Researcher: The target is leucine-rich repeat-containing protein 45-like isoform X1, from Euteleostomi, possibly just one domain. The site spans a strand, helices and adjoining loops.

Target: MEDFRRTYLRLCKESGVEPQESMVARLQGGGAQGSSLDLSGQSLSAETCSVLARAFQRDTVFTEVLLSDCMLSEEGAKVLLSGLSGNTTVKVLDLKGNNLRSTGAEVLGKLLALNKTLRR

Starting minibinder: MSLEEDEMIIRVDPDFLIDLILYLLREGFHLEARPGPEGKYEIVLSKSEDGRIILYFDPEEEEDFKRVVREVLEALEEQ

In silico complex, binder last:
Amino acid sequence: MEDFRRTYLRLCKESGVEPQESMVARLQGGGAQGSSLDLSGQSLSAETCSVLARAFQRDTVFTEVLLSDCMLSEEGAKVLLSGLSGNTTVKVLDLKGNNLRSTGAEVLGKLLALNKTLRR
Amino acid sequence: MSLEEDEMIIRVDPDFLIDLILYLLREGFHLEARPGPEGKYEIVLSKSEDGRIILYFDPEEEEDFKRVVREVLEALEEQ
């Protein structure tokens, strides 16, 4: 299986997005291990959020996605959540500490209405 | 923690959670607030034949739980 760092770089190239250097370092440093993607504390640009959303729309192995304290923009959070609407693998999603606003609540609510069960 | 096949855990800030709950209630979900396992608190949102959404609050988050429940109920009374 291709490691996620290579996936991130490939999707950035396909999307015309400049890779975040700190993101590459995080992925080299164990940010993606097995079925866990832990980017907590890592600032994520809206463009990187778009790339991650595309990754989640393709069958990834991640069951756990930790994005606490990522300084998510309203648009970045909305794009990430929208990208998860068709995903069937993620079972844990942590978005605490991003000061998300009500706009993201509607997108998450639509995601939840499509899935049968969700726990906080 | 062991998850059932179609369960998902989502962690968000309490302010965001209030807006999410209100959205789900408008979509026809029913709300129940109760004590949960391991000293936790639960907000359960359920809809007829669909699955359930369970929002857990850790024991140390009791004040957040009370606040979320209170603000949701107050918002419903304004309608």

Modeller: Structures and binding effects alike are computed, not measured, and may be mistaken. Initially, the binder's first strand pairs with the target's Lys91 to Lys96, while its first helix lies against the target's Ser102 to Leu112. All mutations are in the binder.

Researcher: With p.Ile9Leu, p.Tyr23Glu and p.Ile53Phe, is predicted binding stronger or weaker?

Modeller: Stronger, so this becomes the baseline. Leu9 preserves the strand pairing. Phe53 adds target Leu118 to the existing Leu112 contact, perhaps burying more hydrophobic surface. Glu23, in the first helix, packs like tyrosine but puts negative charge near target Glu106. No single mutation can be credited.

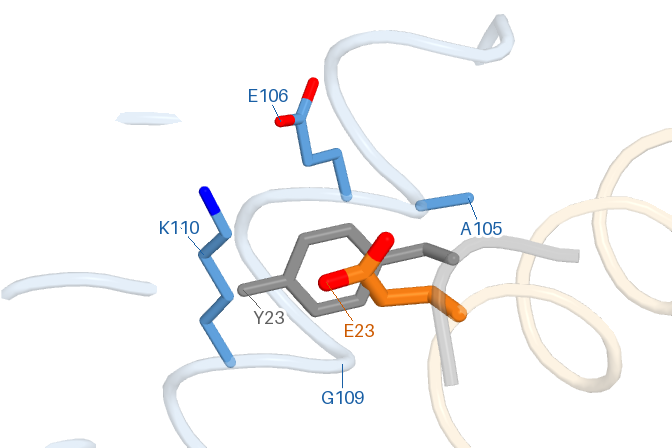
p.Tyr23Glu near target Glu106, Gly109 and Lys110, with the old side chain gray, the new orange and target residues blue. Only one of the repeated predictions is pictured each time, with dashes for its possible hydrogen bonds; the text goes by what most predictions agree on, which may be fewer bonds.

Researcher: Is binding expected to be impaired by p.Asp50Ile?

Modeller: No, it's enhanced, and the mutation is carried forward. Asp50, on the fourth strand, only grazes target Arg120, whereas isoleucine rests against target Ala113. A nonpolar side chain probably suits that nonpolar surface better than a carboxylate.

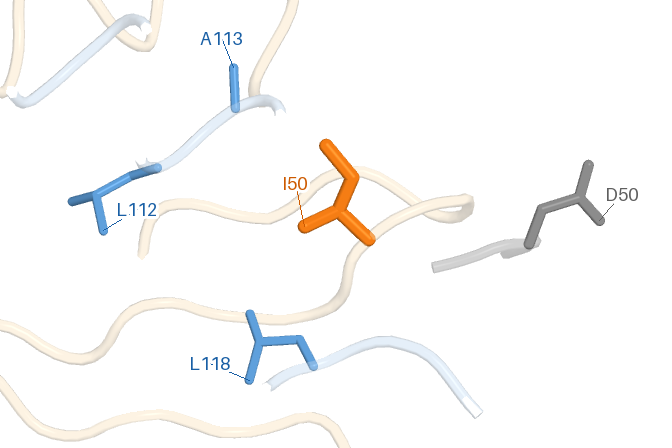
p.Asp50Ile near target Leu112, Ala113 and Leu118, with the old binder overlaid on the new pose.

Researcher: Does a candidate with p.Leu9Phe, p.Asp13Thr and p.Phe53Met outperform the baseline?

Modeller: No, it's predicted to underperform badly. In the baseline, Leu9 pairs with the target strand, Asp13 hydrogen-bonds to the target backbone from Gly97 to Leu100, and Phe53 touches target Leu112. The candidate finds no reliable binding arrangement, so the cause is unclear.

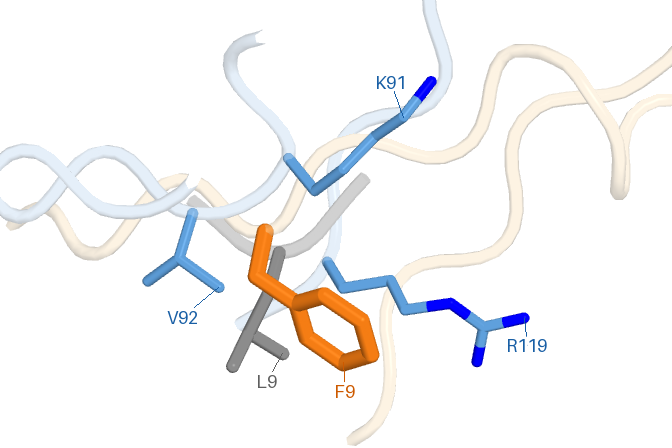
p.Leu9Phe near target Lys91, Val92 and Arg119.

Researcher: Should p.Glu78Ala count as a gain of binding?

Modeller: No, it's predicted to be neutral, and the baseline stays. Neither side chain at this second-helix position keeps contact with the target.

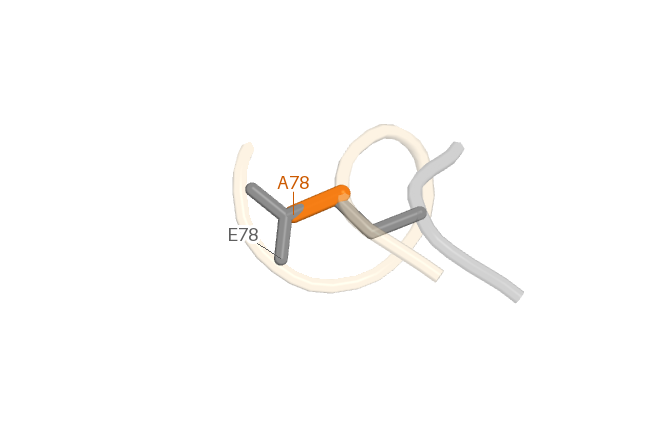
p.Glu78Ala, with no target residue close enough to draw.

Researcher: Do p.Glu5Phe, p.Leu9Met and p.Arg26Lys leave binding unchanged?

Modeller: No, predicted binding drops sharply. Phe5 trades a loop hydrogen bond with target Lys91 for contact with target Leu112. Met9 retains the pairing but stops touching target Val92, and position 26 stays off the interface. A looser fit along the strand may outweigh a new salt bridge from binder Asp19 to target Arg101.

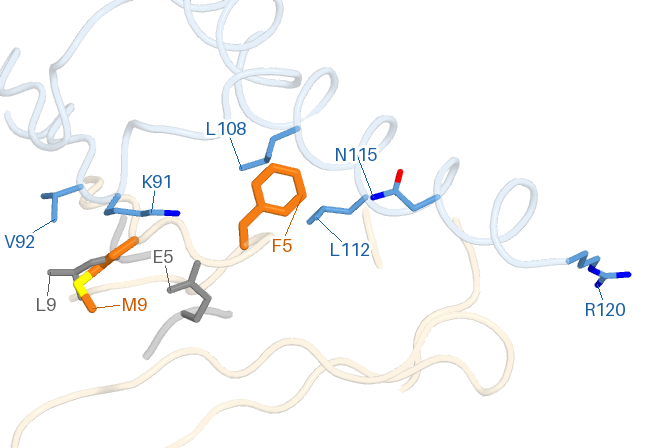
p.Leu9Met and p.Glu5Phe near target Lys91, Val92 and Leu112.

Researcher: True or false: p.Asp13Glu, p.Leu20Met, p.Glu61Leu and p.Asp64Ala would boost affinity.

Modeller: False; predicted affinity falls steeply. Leu61 and Ala64 remove both salt bridges to target Lys96, plausibly leaving its charge uncompensated. The longer Glu13 loses the hydrogen bond to target Leu100, while Met20 still meets target Leu108.

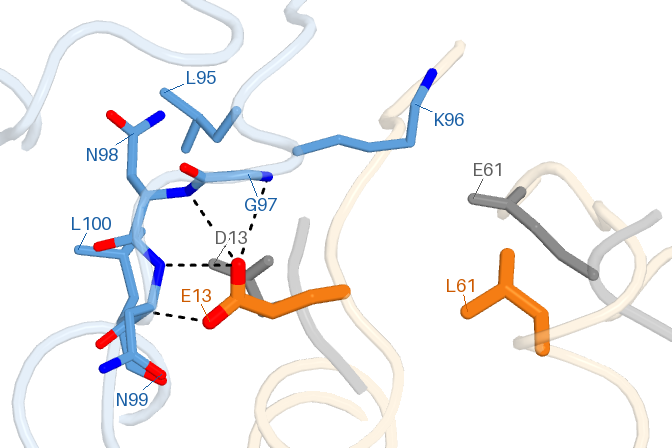
p.Asp13Glu and p.Glu61Leu beside the target loop from Leu95 to Leu100.

Researcher: Would p.Asp6Tyr, p.Leu9Ile, p.Asp15Thr and p.Leu20Trp make a stronger or weaker binder?

Modeller: Much weaker, by prediction. In the first helix, Thr15 gives up a salt bridge to target Arg101, and Trp20 touches target Ala105 as well as Leu108. The binder shifts, possibly to accommodate that bulky ring. Ile9 preserves the pairing, and position 6 still only skims the target.

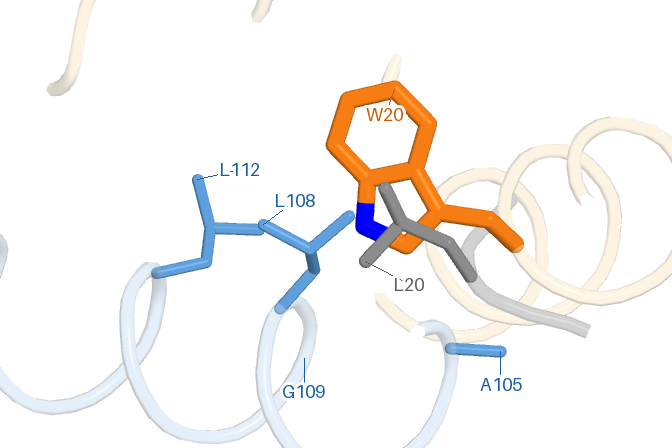
p.Leu20Trp near target Ala105, Leu108 and Leu112.

Researcher: Is binding impaired by p.Asp6Glu, p.Arg11Lys, p.Arg52Asp and p.Phe53Tyr?

Modeller: Yes, severely, in the predictions. Lys11 stays paired with the target strand but loses arginine's salt bridge to target Asp94, perhaps because it lacks the broad guanidinium group. Tyr53 adds a hydrogen bond to target Leu112's backbone, and positions 6 and 52 make little or no contact. Blame can't be apportioned.

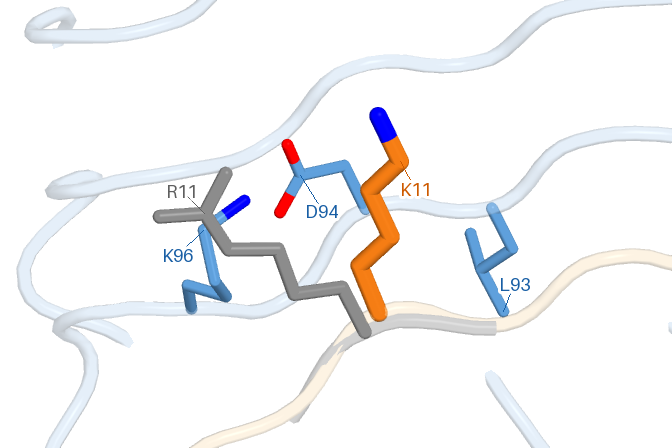
p.Arg11Lys near target Leu93, Asp94 and Lys96.

Researcher: Does p.Phe53Ile alone outperform the baseline?

Modeller: No, they're predicted to perform alike, so Phe53 stays. Both hydrophobic side chains reach from the fourth strand to target Leu112, suggesting that a ring is unnecessary.

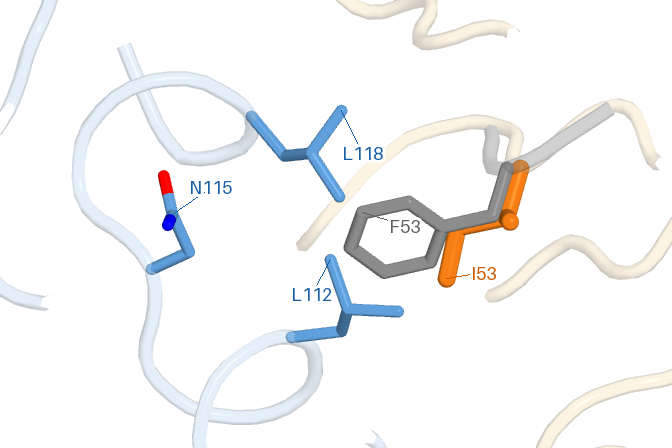
p.Phe53Ile near target Leu112, Asn115 and Leu118.

Researcher: Is p.Glu7Leu a gain-of-binding candidate?

Modeller: No, it loses heavily in predicted binding. Either first-strand side chain just brushes target Lys91, and binder Leu3 loses its contact there. Negative charge near that lysine may help, but the contacts don't explain so large a loss.

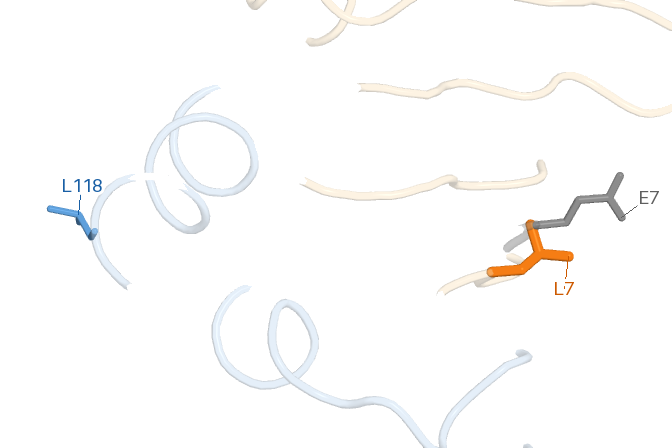
p.Glu7Leu near target Leu118.

Researcher: Is binding unchanged by p.Leu31Met, p.Ile50Gly, p.Ile54Leu and p.Asp58Gly?

Modeller: No, predicted binding goes far down. Only position 50 has a lasting target contact to lose, with Ala113, and glycine has no side chain to supply it. Two new glycines might also loosen the fold.

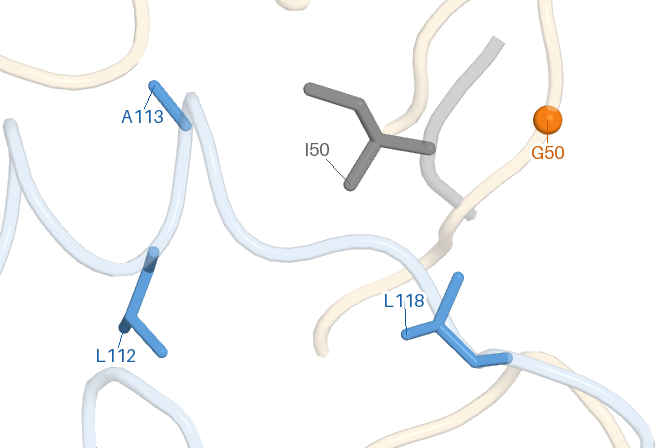
p.Ile50Gly near target Leu112, Ala113 and Leu118.

Researcher: True or false: p.Glu61Gln would raise affinity.

Modeller: False; predicted affinity goes down. Glutamine is similar in size but neutral, and this loop's salt bridge to target Lys96 disappears. New contacts elsewhere don't compensate, suggesting that the charge itself matters.

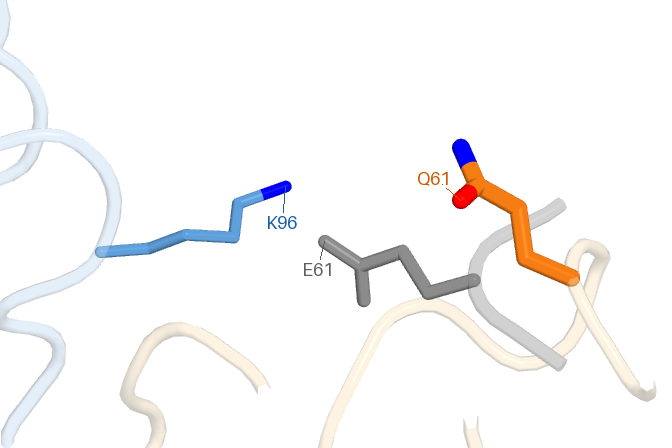
p.Glu61Gln near target Lys96.

Researcher: With p.Ser2Glu, p.Phe53Ile, p.Ile54Leu and p.Leu55Phe, is binding stronger or weaker?

Modeller: Stronger, as modelled, and all four enter the baseline. Ile53 keeps the contact with target Leu112, and the other three don't steadily touch the target. Binder Met8 and Ile10 now also meet that leucine, and Glu7 hydrogen-bonds to target Lys91. The benefit may be indirect, through repacking around the fourth strand.

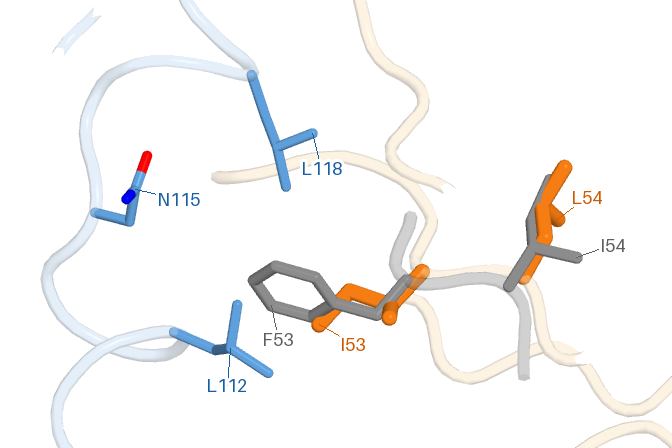
p.Phe53Ile and p.Ile54Leu near target Leu112, Asn115 and Leu118.

Researcher: Do p.Val12Phe, p.Glu23Gln, p.Glu27Lys and p.Glu61His impair binding?

Modeller: Yes, the predicted impairment is large. Gln23 removes the charge beside target Glu106 but loses its packing there and on Gly109. Lys27 leaves target Ala113, His61 loses the bridge to target Lys96, and position 12 remains a glancing contact. The binder moves, pulling Met8 and Ile10 off target Leu112. These losses probably add up.

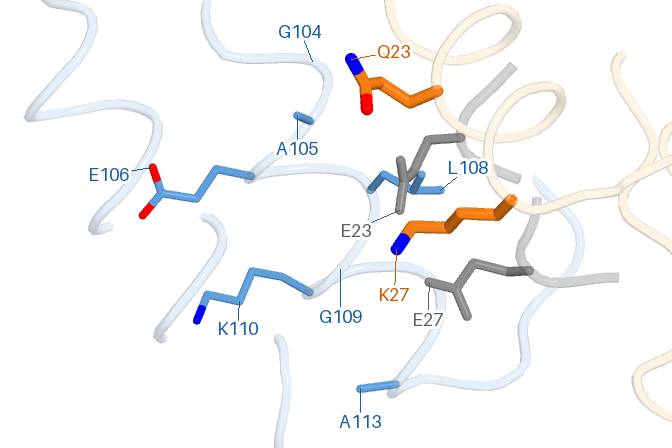
p.Glu23Gln and p.Glu27Lys near target Ala105, Glu106, Gly109 and Ala113.

Researcher: Does a candidate with p.His30Lys, p.Leu31Met and p.Ser48Glu beat the baseline?

Modeller: No, predicted binding is comparable, and the baseline stands. These second-strand and loop positions stay off the interface. Binder Leu20 gains contact with target Ala105, to no evident benefit.

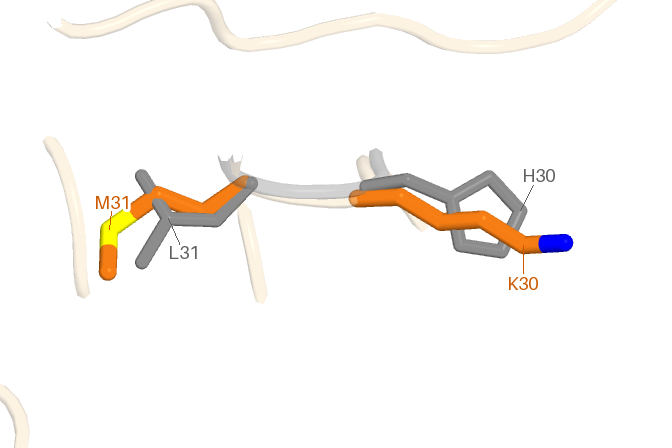
p.His30Lys and p.Leu31Met, with no target residue close enough to draw.

Researcher: Should p.Leu31Met alone count as a gain?

Modeller: No, it's neutral in the predictions and isn't kept. One hydrophobic side chain replaces another, and neither engages the target.

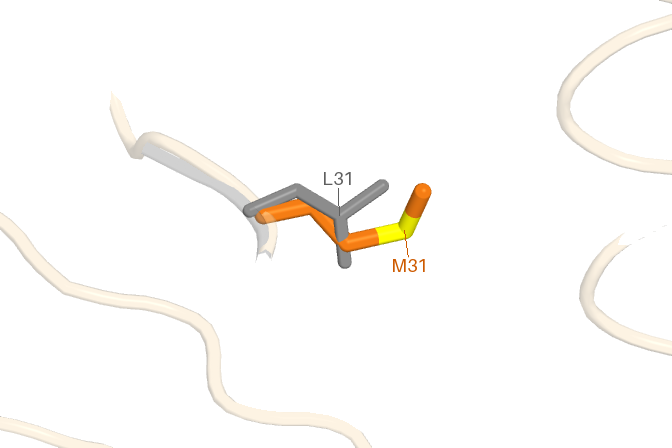
p.Leu31Met, with no target residue within drawing range.

Researcher: Which design comes out best overall?

Modeller: The one carrying p.Ser2Glu, p.Ile9Leu, p.Tyr23Glu, p.Asp50Ile, p.Ile54Leu and p.Leu55Phe, with position 53 back to isoleucine. It's predicted to bind far better than the start, with a confidently modelled interface.

Final binder: MELEEDEMLIRVDPDFLIDLILELLREGFHLEARPGPEGKYEIVLSKSEIGRILFYFDPEEEEDFKRVVREVLEALEEQ

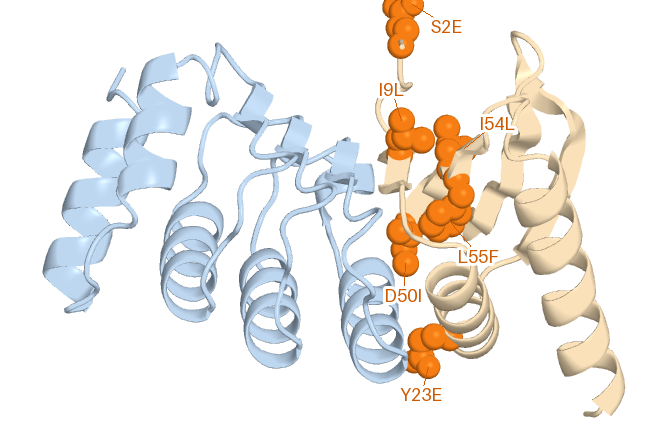
The final complex, with the target pale blue, the binder pale orange and side chains that differ from the start as orange spheres.

Researcher: What does this target want from a binder?

Modeller: The predictions favor backbone pairing from binder Leu9 and Arg11 to the target strand, with an aliphatic side chain against target Val92. Nearby, they favor acidic residues: Glu61 for target Lys96, Glu7 near target Lys91, and, less certainly, the short Asp13 for the backbone around target Gly97 and Asn99.

They also favor hydrophobic cover: binder Phe16 and Leu20 on target Leu108; binder Met8, Ile10, Leu24 and isoleucine or phenylalanine at 53 on target Leu112; and binder Ile50 on target Ala113.

The clearest things to avoid are neutralizing position 61, leucine at 7 and aspartate at 50. Tryptophan at 20, glycine at 50, lysine at 11 and phenylalanine or methionine at 9 are also suspect, though each appears only alongside other mutations.